Tuning a helical minibinder against a DksA/TraR zinc finger protein

The target was a DksA/TraR C4-type zinc finger domain-containing protein from Gammaproteobacteria, possibly just one domain of the full protein. The site lay mainly along one of its helices, where leucines and small residues were interspersed with charged side chains.

The target sequence: MGVPDFDPRAALDALAAEYSQRAEAIRRDLGQIHSPDFAEQAQQRQNDDVLRALLAEAEAGMRQVGLARLRLADGTYGECARCGEPIESRRLRALPAAEHCLRCADLQH

The starting binder, 65 residues long: SSARAEYYEKQFKEALKLIRRILKRMRSSGKSDSYDVDYAFEFLEMLEREAGPAGKKIIKAALSS

Modelled complex:
């Protein structure tokens, strides 16, 4: 039985740290001074647009983790936000901040 | 984009709903898990920092209802 017990609070803390570190690194890159060369500035603005999209993803991830932690505090963690059924244990182990069960996640697509 | 704004608004409204329930339980029981309460306020601060003018308007409207 070598599978460790799942601890949602610890898993969410680890995920939040991962998103925070990613966001911090991206913010550092966005703070770099652009070259005075006009052609290089155009390339750097394109790269900055990609970085801003990645930052938005990390920030959205942090909000999703935060909501999952609020659900832990509320006593509703692991309930599908759409149908109310329990989210599958294997899904929560892989995606601790999951809001939907497998069926409802498929319905979103 | 409007899809991004809509997603942010949904997360914010869900967070407020959860926070109100947590705080209501704390008041009615006389007990609070200080970790959960501290985190709830930290999460609101994060949302406020990430809100642009439109997001701050949403926060203000939600708090006055």
């Amino acid at each position: 039985m070598g599978v460790p017990d799942f601890d949602p609070r610890a898993a969410l803390d680890a995920l939040a740290a991962e998103y925070s570190q990613r966001a911090e690194a991206i913010r550092r890159d966005l703070g770099q001074i652009h070259s005075p060369d006009f052609a290089e500035q155009a390339q750097q603005r394109q790269n900055d647009d990609v970085l801003r999209a990645l930052l938005a993803e990390a920030e959205a991830g942090m909000r999703q983790v935060g909501l999952a932690r609020l659900r832990l505090a509320d006593g509703t963690y692991g309930e599908c936000a759409r149908c109310g059924e329990p989210i599958e244990s294997r899904r929560l182990r892989a995606l601790p901040a999951a809001e939907h069960c497998l069926r409802c996640a498929d319905l979103q697509h | 984009s409007s899809a991004r704004a809509e997603y942010y608004e949904k997360q914010f409204k869900e967070a407020l709903k959860l926070i109100r329930r947590i705080l209501k339980r704390m008041r009615s029981s006389g007990k609070s898990d200080s970790y959960d309460v501290d985190y709830a306020f930290e999460f609101l601060e994060m949302l406020e920092r990430e809100a642009g003018p439109a997001g701050k308007k949403i926060i203000k409207a939600a708090l006055s209802s």

The binder's first two helices faced the target's stretch from E59 to D74, with further contacts around its R9. Every swap below was made in the binder, and each mutant was built from and compared with the incumbent, the best design up to that point. All structures and outcomes were computer predictions of binding, and none was measured.

The first mutant combined Y8->I and D36->I. In helix 1, Y8 had rested against the target's R63, while D36 in helix 2 had formed a salt bridge with the target's R9 and touched its A73. The mutant scored far below the incumbent and had no reliable placement. Losing an aromatic face or a charge pair, each against an arginine, could have been responsible.

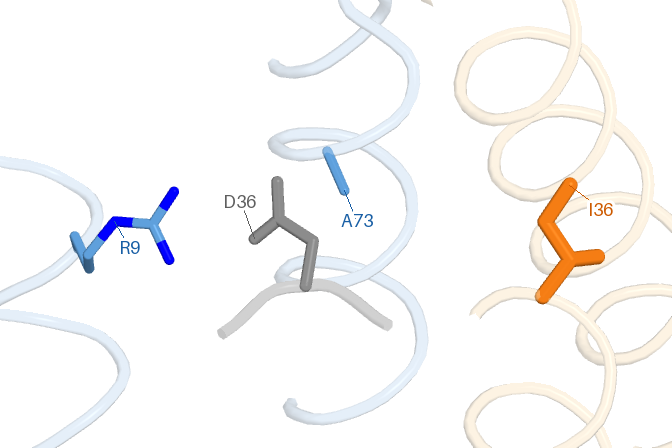
D36->I overlaid on the earlier pose near the target's R9 and A73, with the old side chain gray, the new one orange and target residues blue. Each close-up shows one of several predicted models, with close polar atoms joined by dashes; a bond that most other predictions lack is treated as absent in the text.

Next came L18->Y with E50->L. L18 had nestled against the target's L70, R71 and D74, and E50 had paired with its R63 while lying close to its similarly charged E59. This pair scored below the incumbent, and its binding position was uncertain. Tyrosine may have been too bulky, and leucine could offer arginine no polar partner.

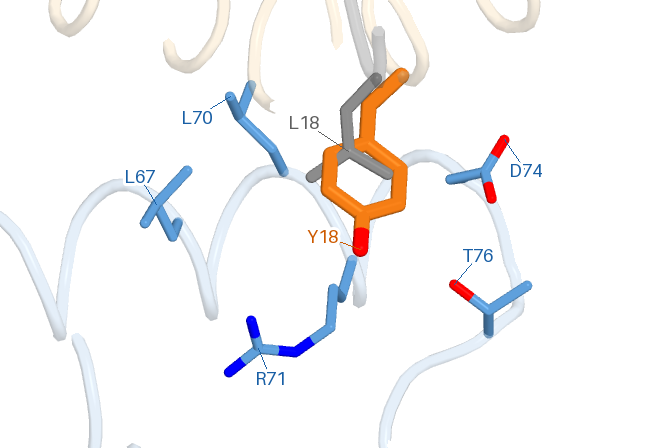
L18->Y among the target's L67, L70, R71, D74 and T76.

I22->R and M46->W were tried together. I22, in helix 1, had leaned on the target's A73 and D74, and M46, in helix 2, on its M62 and R63. The score fell far below the incumbent's, with no trustworthy pose. Either a buried charge or a large rigid ring might have disrupted the packing.

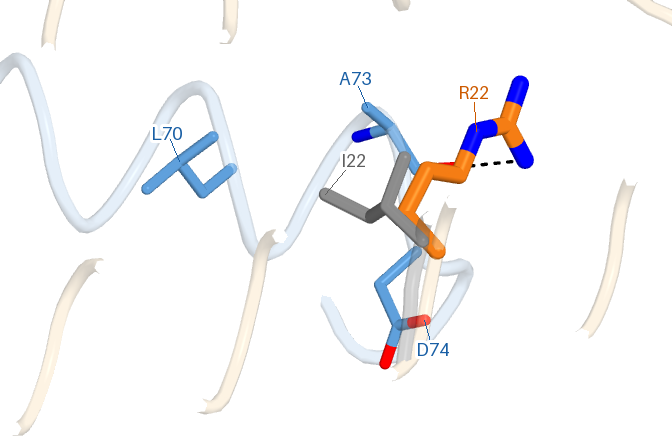
I22->R beside the target's L70, A73 and D74.

Another mutant joined A15->L to Y39->E. A15 had only grazed the target's L67 and L70 from helix 1, whereas Y39 had lain against its G66 and R69 from helix 2. It scored far below the incumbent and could not be placed reliably. Leucine may have crowded the interface, or glutamate may have brought charge too near nonpolar surface.

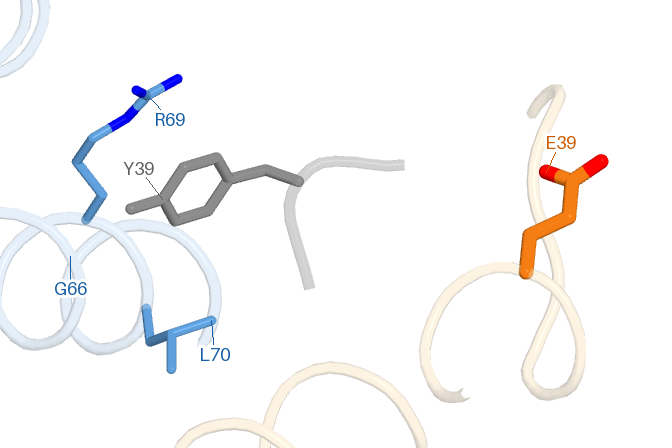
Y39->E overlaid on the earlier pose, with the target's G66, R69 and L70.

Q11->S shortened a helix 1 residue that had hydrogen-bonded to the target's R63 and touched its L67. The mutant scored level with the incumbent, which was retained. Serine scarcely reached either partner, while the binder's Y35 gained packing against the target's R69. The glutamine's hydrogen bond therefore seemed dispensable.

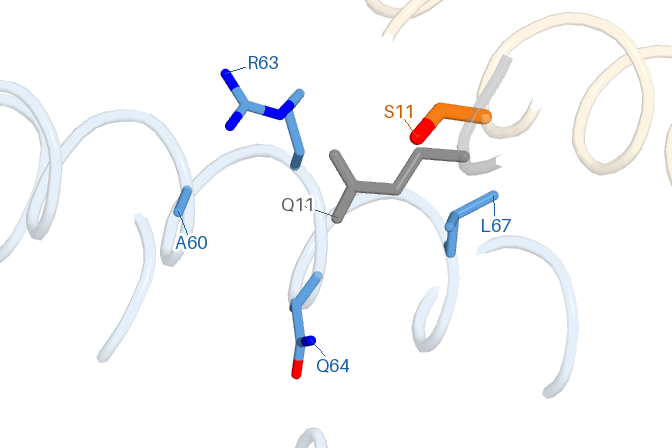
Q11->S near the target's A60, R63, Q64 and L67.

Q11->V revisited that contact with the target's R63 and L67, alongside R21->F, which replaced a helix 1 arginine paired with the target's D74. Together they scored far below the incumbent, leaving no dependable pose. Since serine had been tolerated at 11, suspicion fell on the lost salt bridge, although branched valine is also less comfortable in a helix.

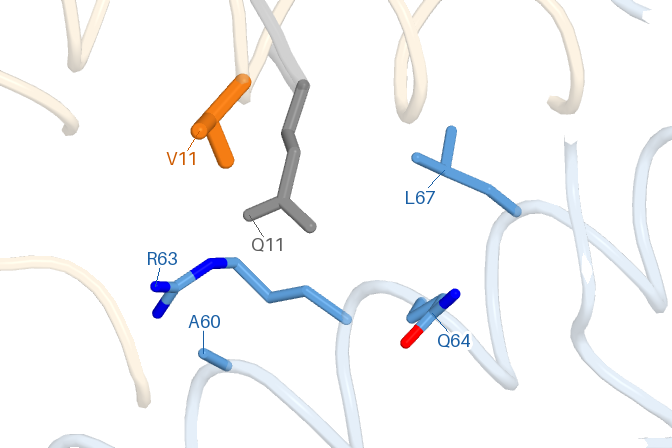
Q11->V overlaid on the earlier pose, facing the target's A60, R63, Q64 and L67.

R4->N and R21->K followed. R4, near the start of helix 1, had made no consistent contact, and R21 had held the target's D74. The result scored below the incumbent, again without a clear placement. Lysine kept the charge but perhaps missed arginine's broader hydrogen bonding, and asparagine could separately have weakened the helix.

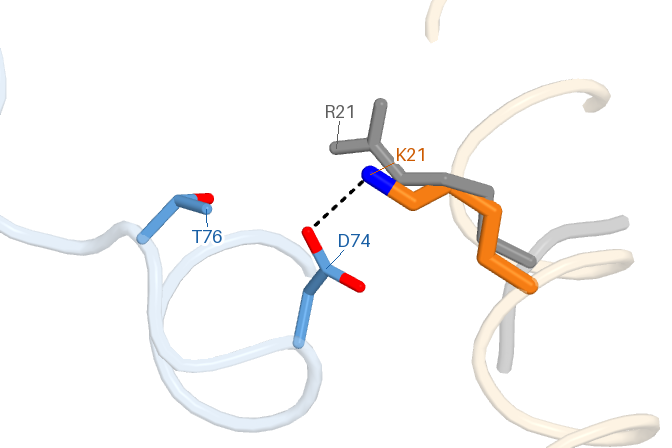
R21->K beside the target's D74 and T76.

A15->S added a hydroxyl to the alanine that had brushed the target's L67 and L70. This mutant scored below the incumbent, and its pose was unresolved. With only one swap involved, the loss belonged to position 15, probably because a polar group was poorly accommodated beside the leucines.

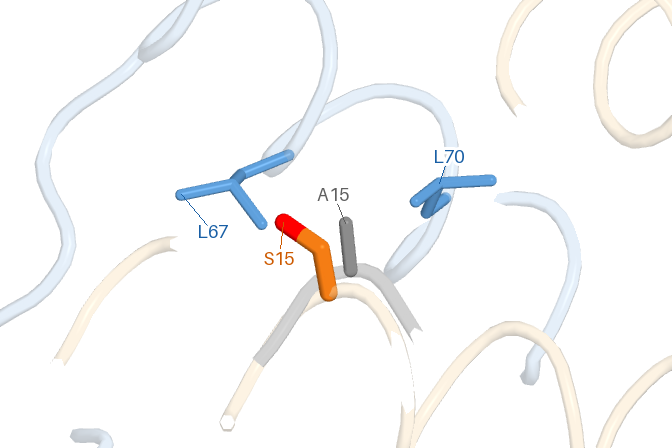
A15->S next to the target's L67 and L70.

Y39->V put a small branched side chain where the ring had covered the target's G66 and R69. It scored far above the incumbent and took its place. Valine packed against the target's R69 and L70. The binder's D33 and E42 gained salt bridges to the target's R9 and R69, respectively, while the binder's L47 lost contact with the target's R63. A compact nonpolar residue apparently let helix 2 settle more favorably, which would also fit the earlier result with glutamate here.

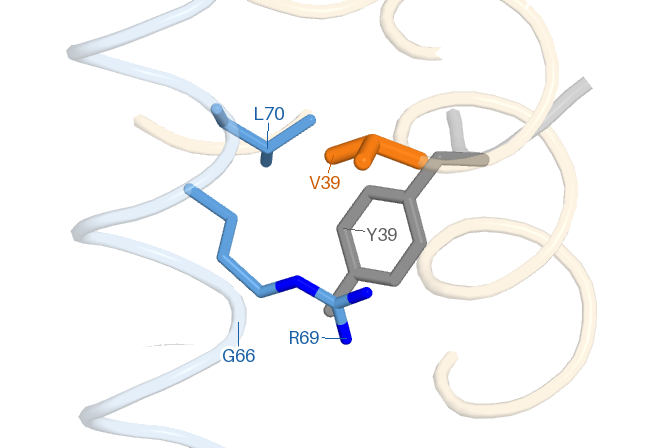
Y39->V with the target's G66, R69 and L70.

On the new incumbent, Y35->F was paired with F43->D, both in helix 2. Y35 had touched the target's R9 and hydrogen-bonded to its D13, and F43 had spanned its R63, G66, L67 and L70. The mutant scored far below the incumbent, with no credible pose. Putting a charge on the central nonpolar patch seemed the likelier cause, though the missing tyrosine hydroxyl could have contributed.

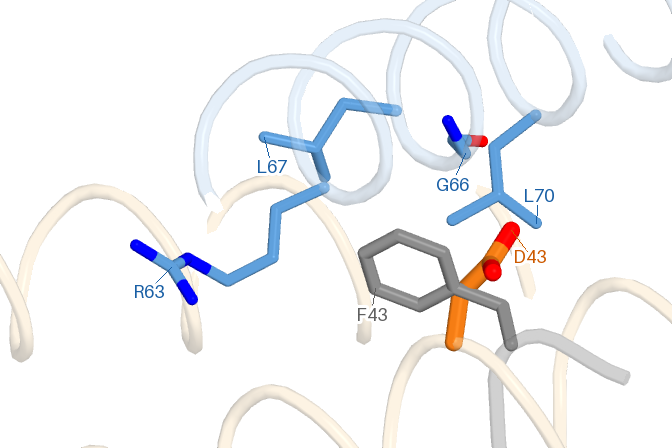
F43->D amid the target's R63, G66, L67 and L70.

E14->K and A15->E altered neighbors in helix 1. E14 had touched the target's L67 and paired with its R71, while A15 had sat lightly by its L67 and L70. Their score came in far below the incumbent's. K14 made no lasting contact, though E15 touched the target's L67 and formed a salt bridge with its R63. The binder's M46 gained the target's M62, but the binder's Q11 and L18 lost their packing on the target's L67 and R71, respectively. The new bridge presumably could not repay a broken one and a charge beside the leucines.

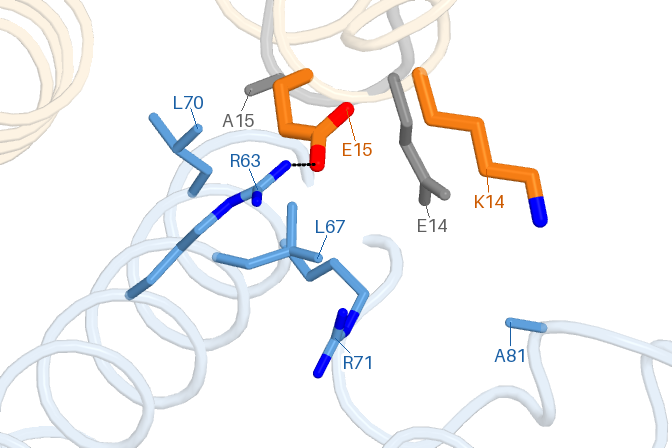
E14->K and A15->E near the target's R63, L67, L70 and R71.

D36->I returned, this time with E42->G. D36 had paired with the target's R9 and touched its A73, and E42 had paired with its R69. The combination scored far below the incumbent and lacked a reliable pose. Helix 2 had given up acids that complemented the target's arginines, and glycine may also have loosened it. Both mutants carrying I36 had now fared poorly, but neither isolated that swap.

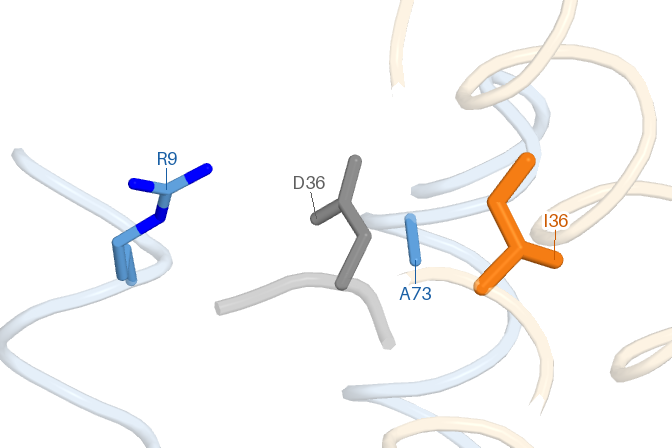
D36->I overlaid on the earlier pose by the target's R9 and A73.

S32->E placed an acid in the loop between helices 1 and 2, where serine had had no regular target partner. It scored about even with the incumbent and was not kept. Glutamate found no partner either, and the binder's D33 lost its bridge to the target's R9, suggesting that this bridge mattered little.

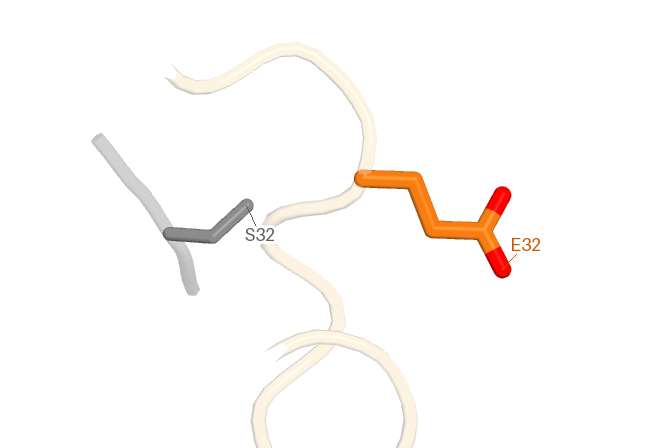
S32->E with the old binder overlaid on the new pose and no target residue close enough to draw.

Y7->R and M26->A changed helix 1 positions that had not steadily touched the target. This mutant scored above the incumbent and replaced it, carrying both swaps forward. Neither new side chain made a stable contact, so the interface offered no explanation, and neither swap could be credited alone.

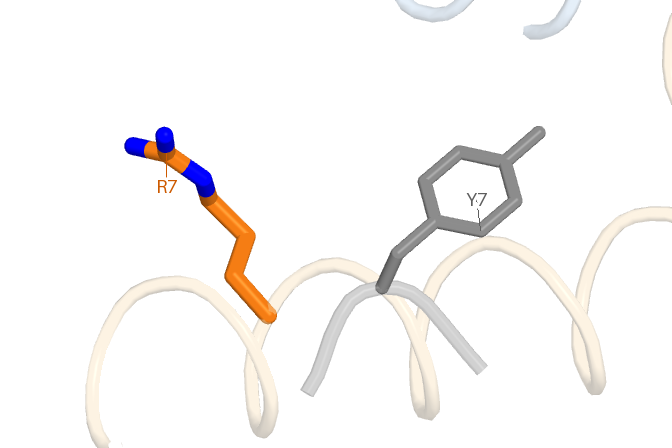
Y7->R with the old binder overlaid on the new pose and no target residue within drawing range.

R25->E came with A40->I. Late in helix 1, R25 had engaged the target's D74 through a salt bridge and a hydrogen bond to its backbone, while A40 in helix 2 had just skimmed its L70. The pair scored far below the incumbent, with no convincing placement. Glutamate probably repelled the aspartate, and isoleucine may have needed more room than was available.

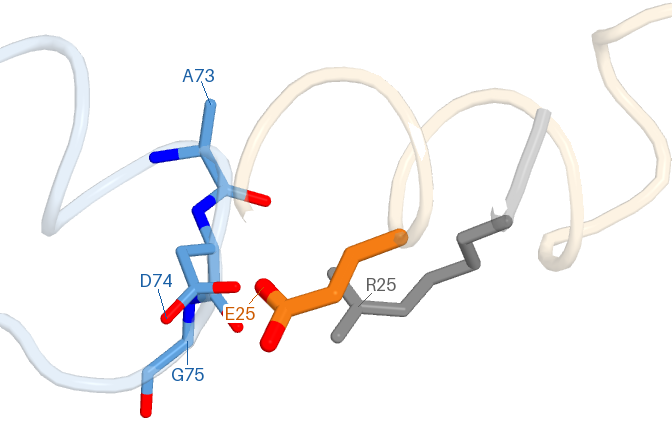
R25->E overlaid on the earlier pose near the target's A73, D74 and G75.

Y8->F and E50->Q approached the target's R63 from different helices, where Y8 had packed against it and E50 had formed a salt bridge. Scoring above the incumbent, this mutant succeeded it. F8 kept the packing, and Q50 hydrogen-bonded to the target's R63 while touching its E59. The binder's R4 now reached the target's A53 and A56, and R7 reached its A60, although the binder's Y35 lost its hydrogen bond to the target's D13. A neutral amide plausibly served the arginine without repelling the glutamate, but the phenylalanine may have shared in the gain.

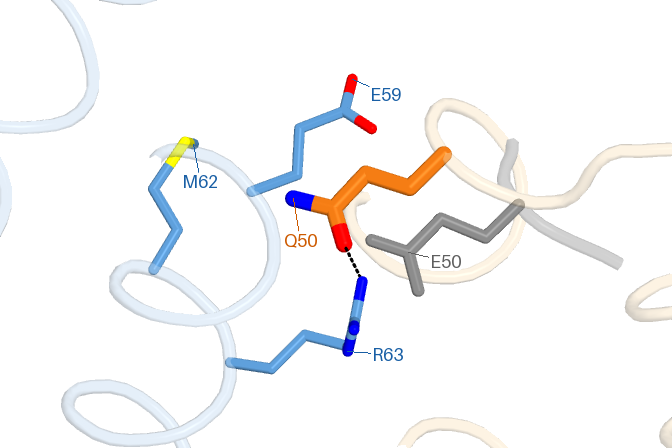
E50->Q beside the target's E59, M62 and R63.

Q50->R put a positive charge in place of the amide that had contacted the target's E59 and R63. It scored far below the incumbent. The binder adopted a different pose, with R50 against the target's A53. Repulsion from the target's R63 was a plausible cause, consistent with glutamate and glutamine both having partnered that arginine.

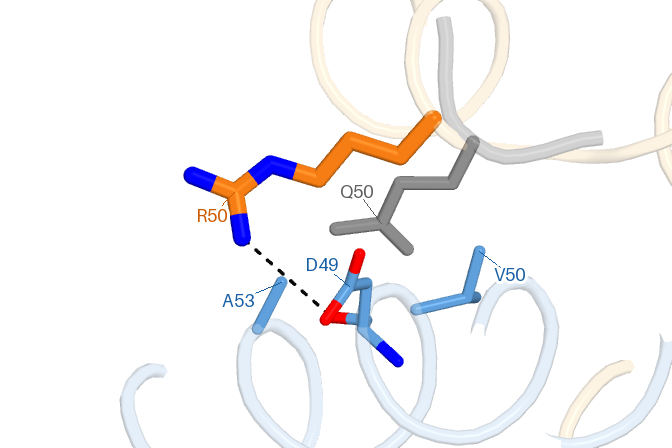
Q50->R with the old binder overlaid on the new pose, near the target's D49, V50 and A53.

The best design overall carried Y7->R, Y8->F, M26->A, Y39->V and E50->Q. It scored far above the starting binder, and its interface was predicted with confidence.

Its sequence: SSARAERFEKQFKEALKLIRRILKRARSSGKSDSYDVDVAFEFLEMLERQAGPAGKKIIKAALSS

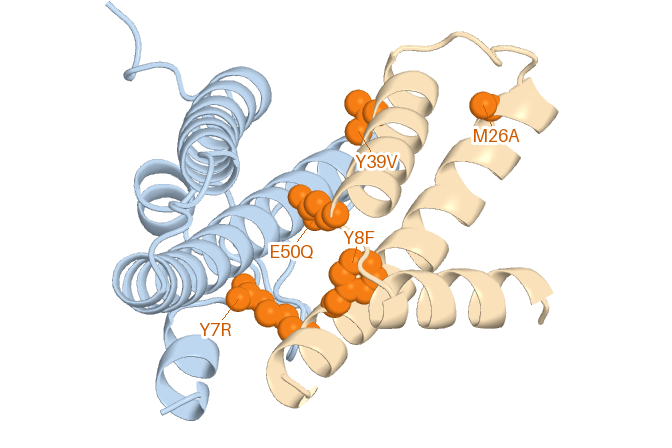
The final complex, with the target pale blue, the binder pale orange and the side chains that differ from the start as orange spheres.

For this target, the predictions favored a nonpolar center over its G66, L67 and L70, supplied by the binder's L18, I19, I22 and F43, with a compact valine at 39 and a small alanine at 15. The clearest evidence came from single swaps, which preferred valine to tyrosine at 39, alanine to serine at 15, and glutamine to arginine at 50. Around the target's R63, the favored arrangement was an aromatic ring at binder position 8, methionine at 46 and a neutral hydrogen-bonding residue at 50.

At the rim, the predictions favored complementary charges: the binder's R21 and R25 facing the target's D74, E14 facing its R71, E42 facing its R69, and D36 near its R9, though these were only changed in pairs of swaps. Binder positions 11 and 32 showed some latitude. The changes to avoid, judging by the predicted binding, were polar groups over the target's leucines, extra bulk at close-fitting positions, reversed rim charges and an arginine at 50 beside the target's R63.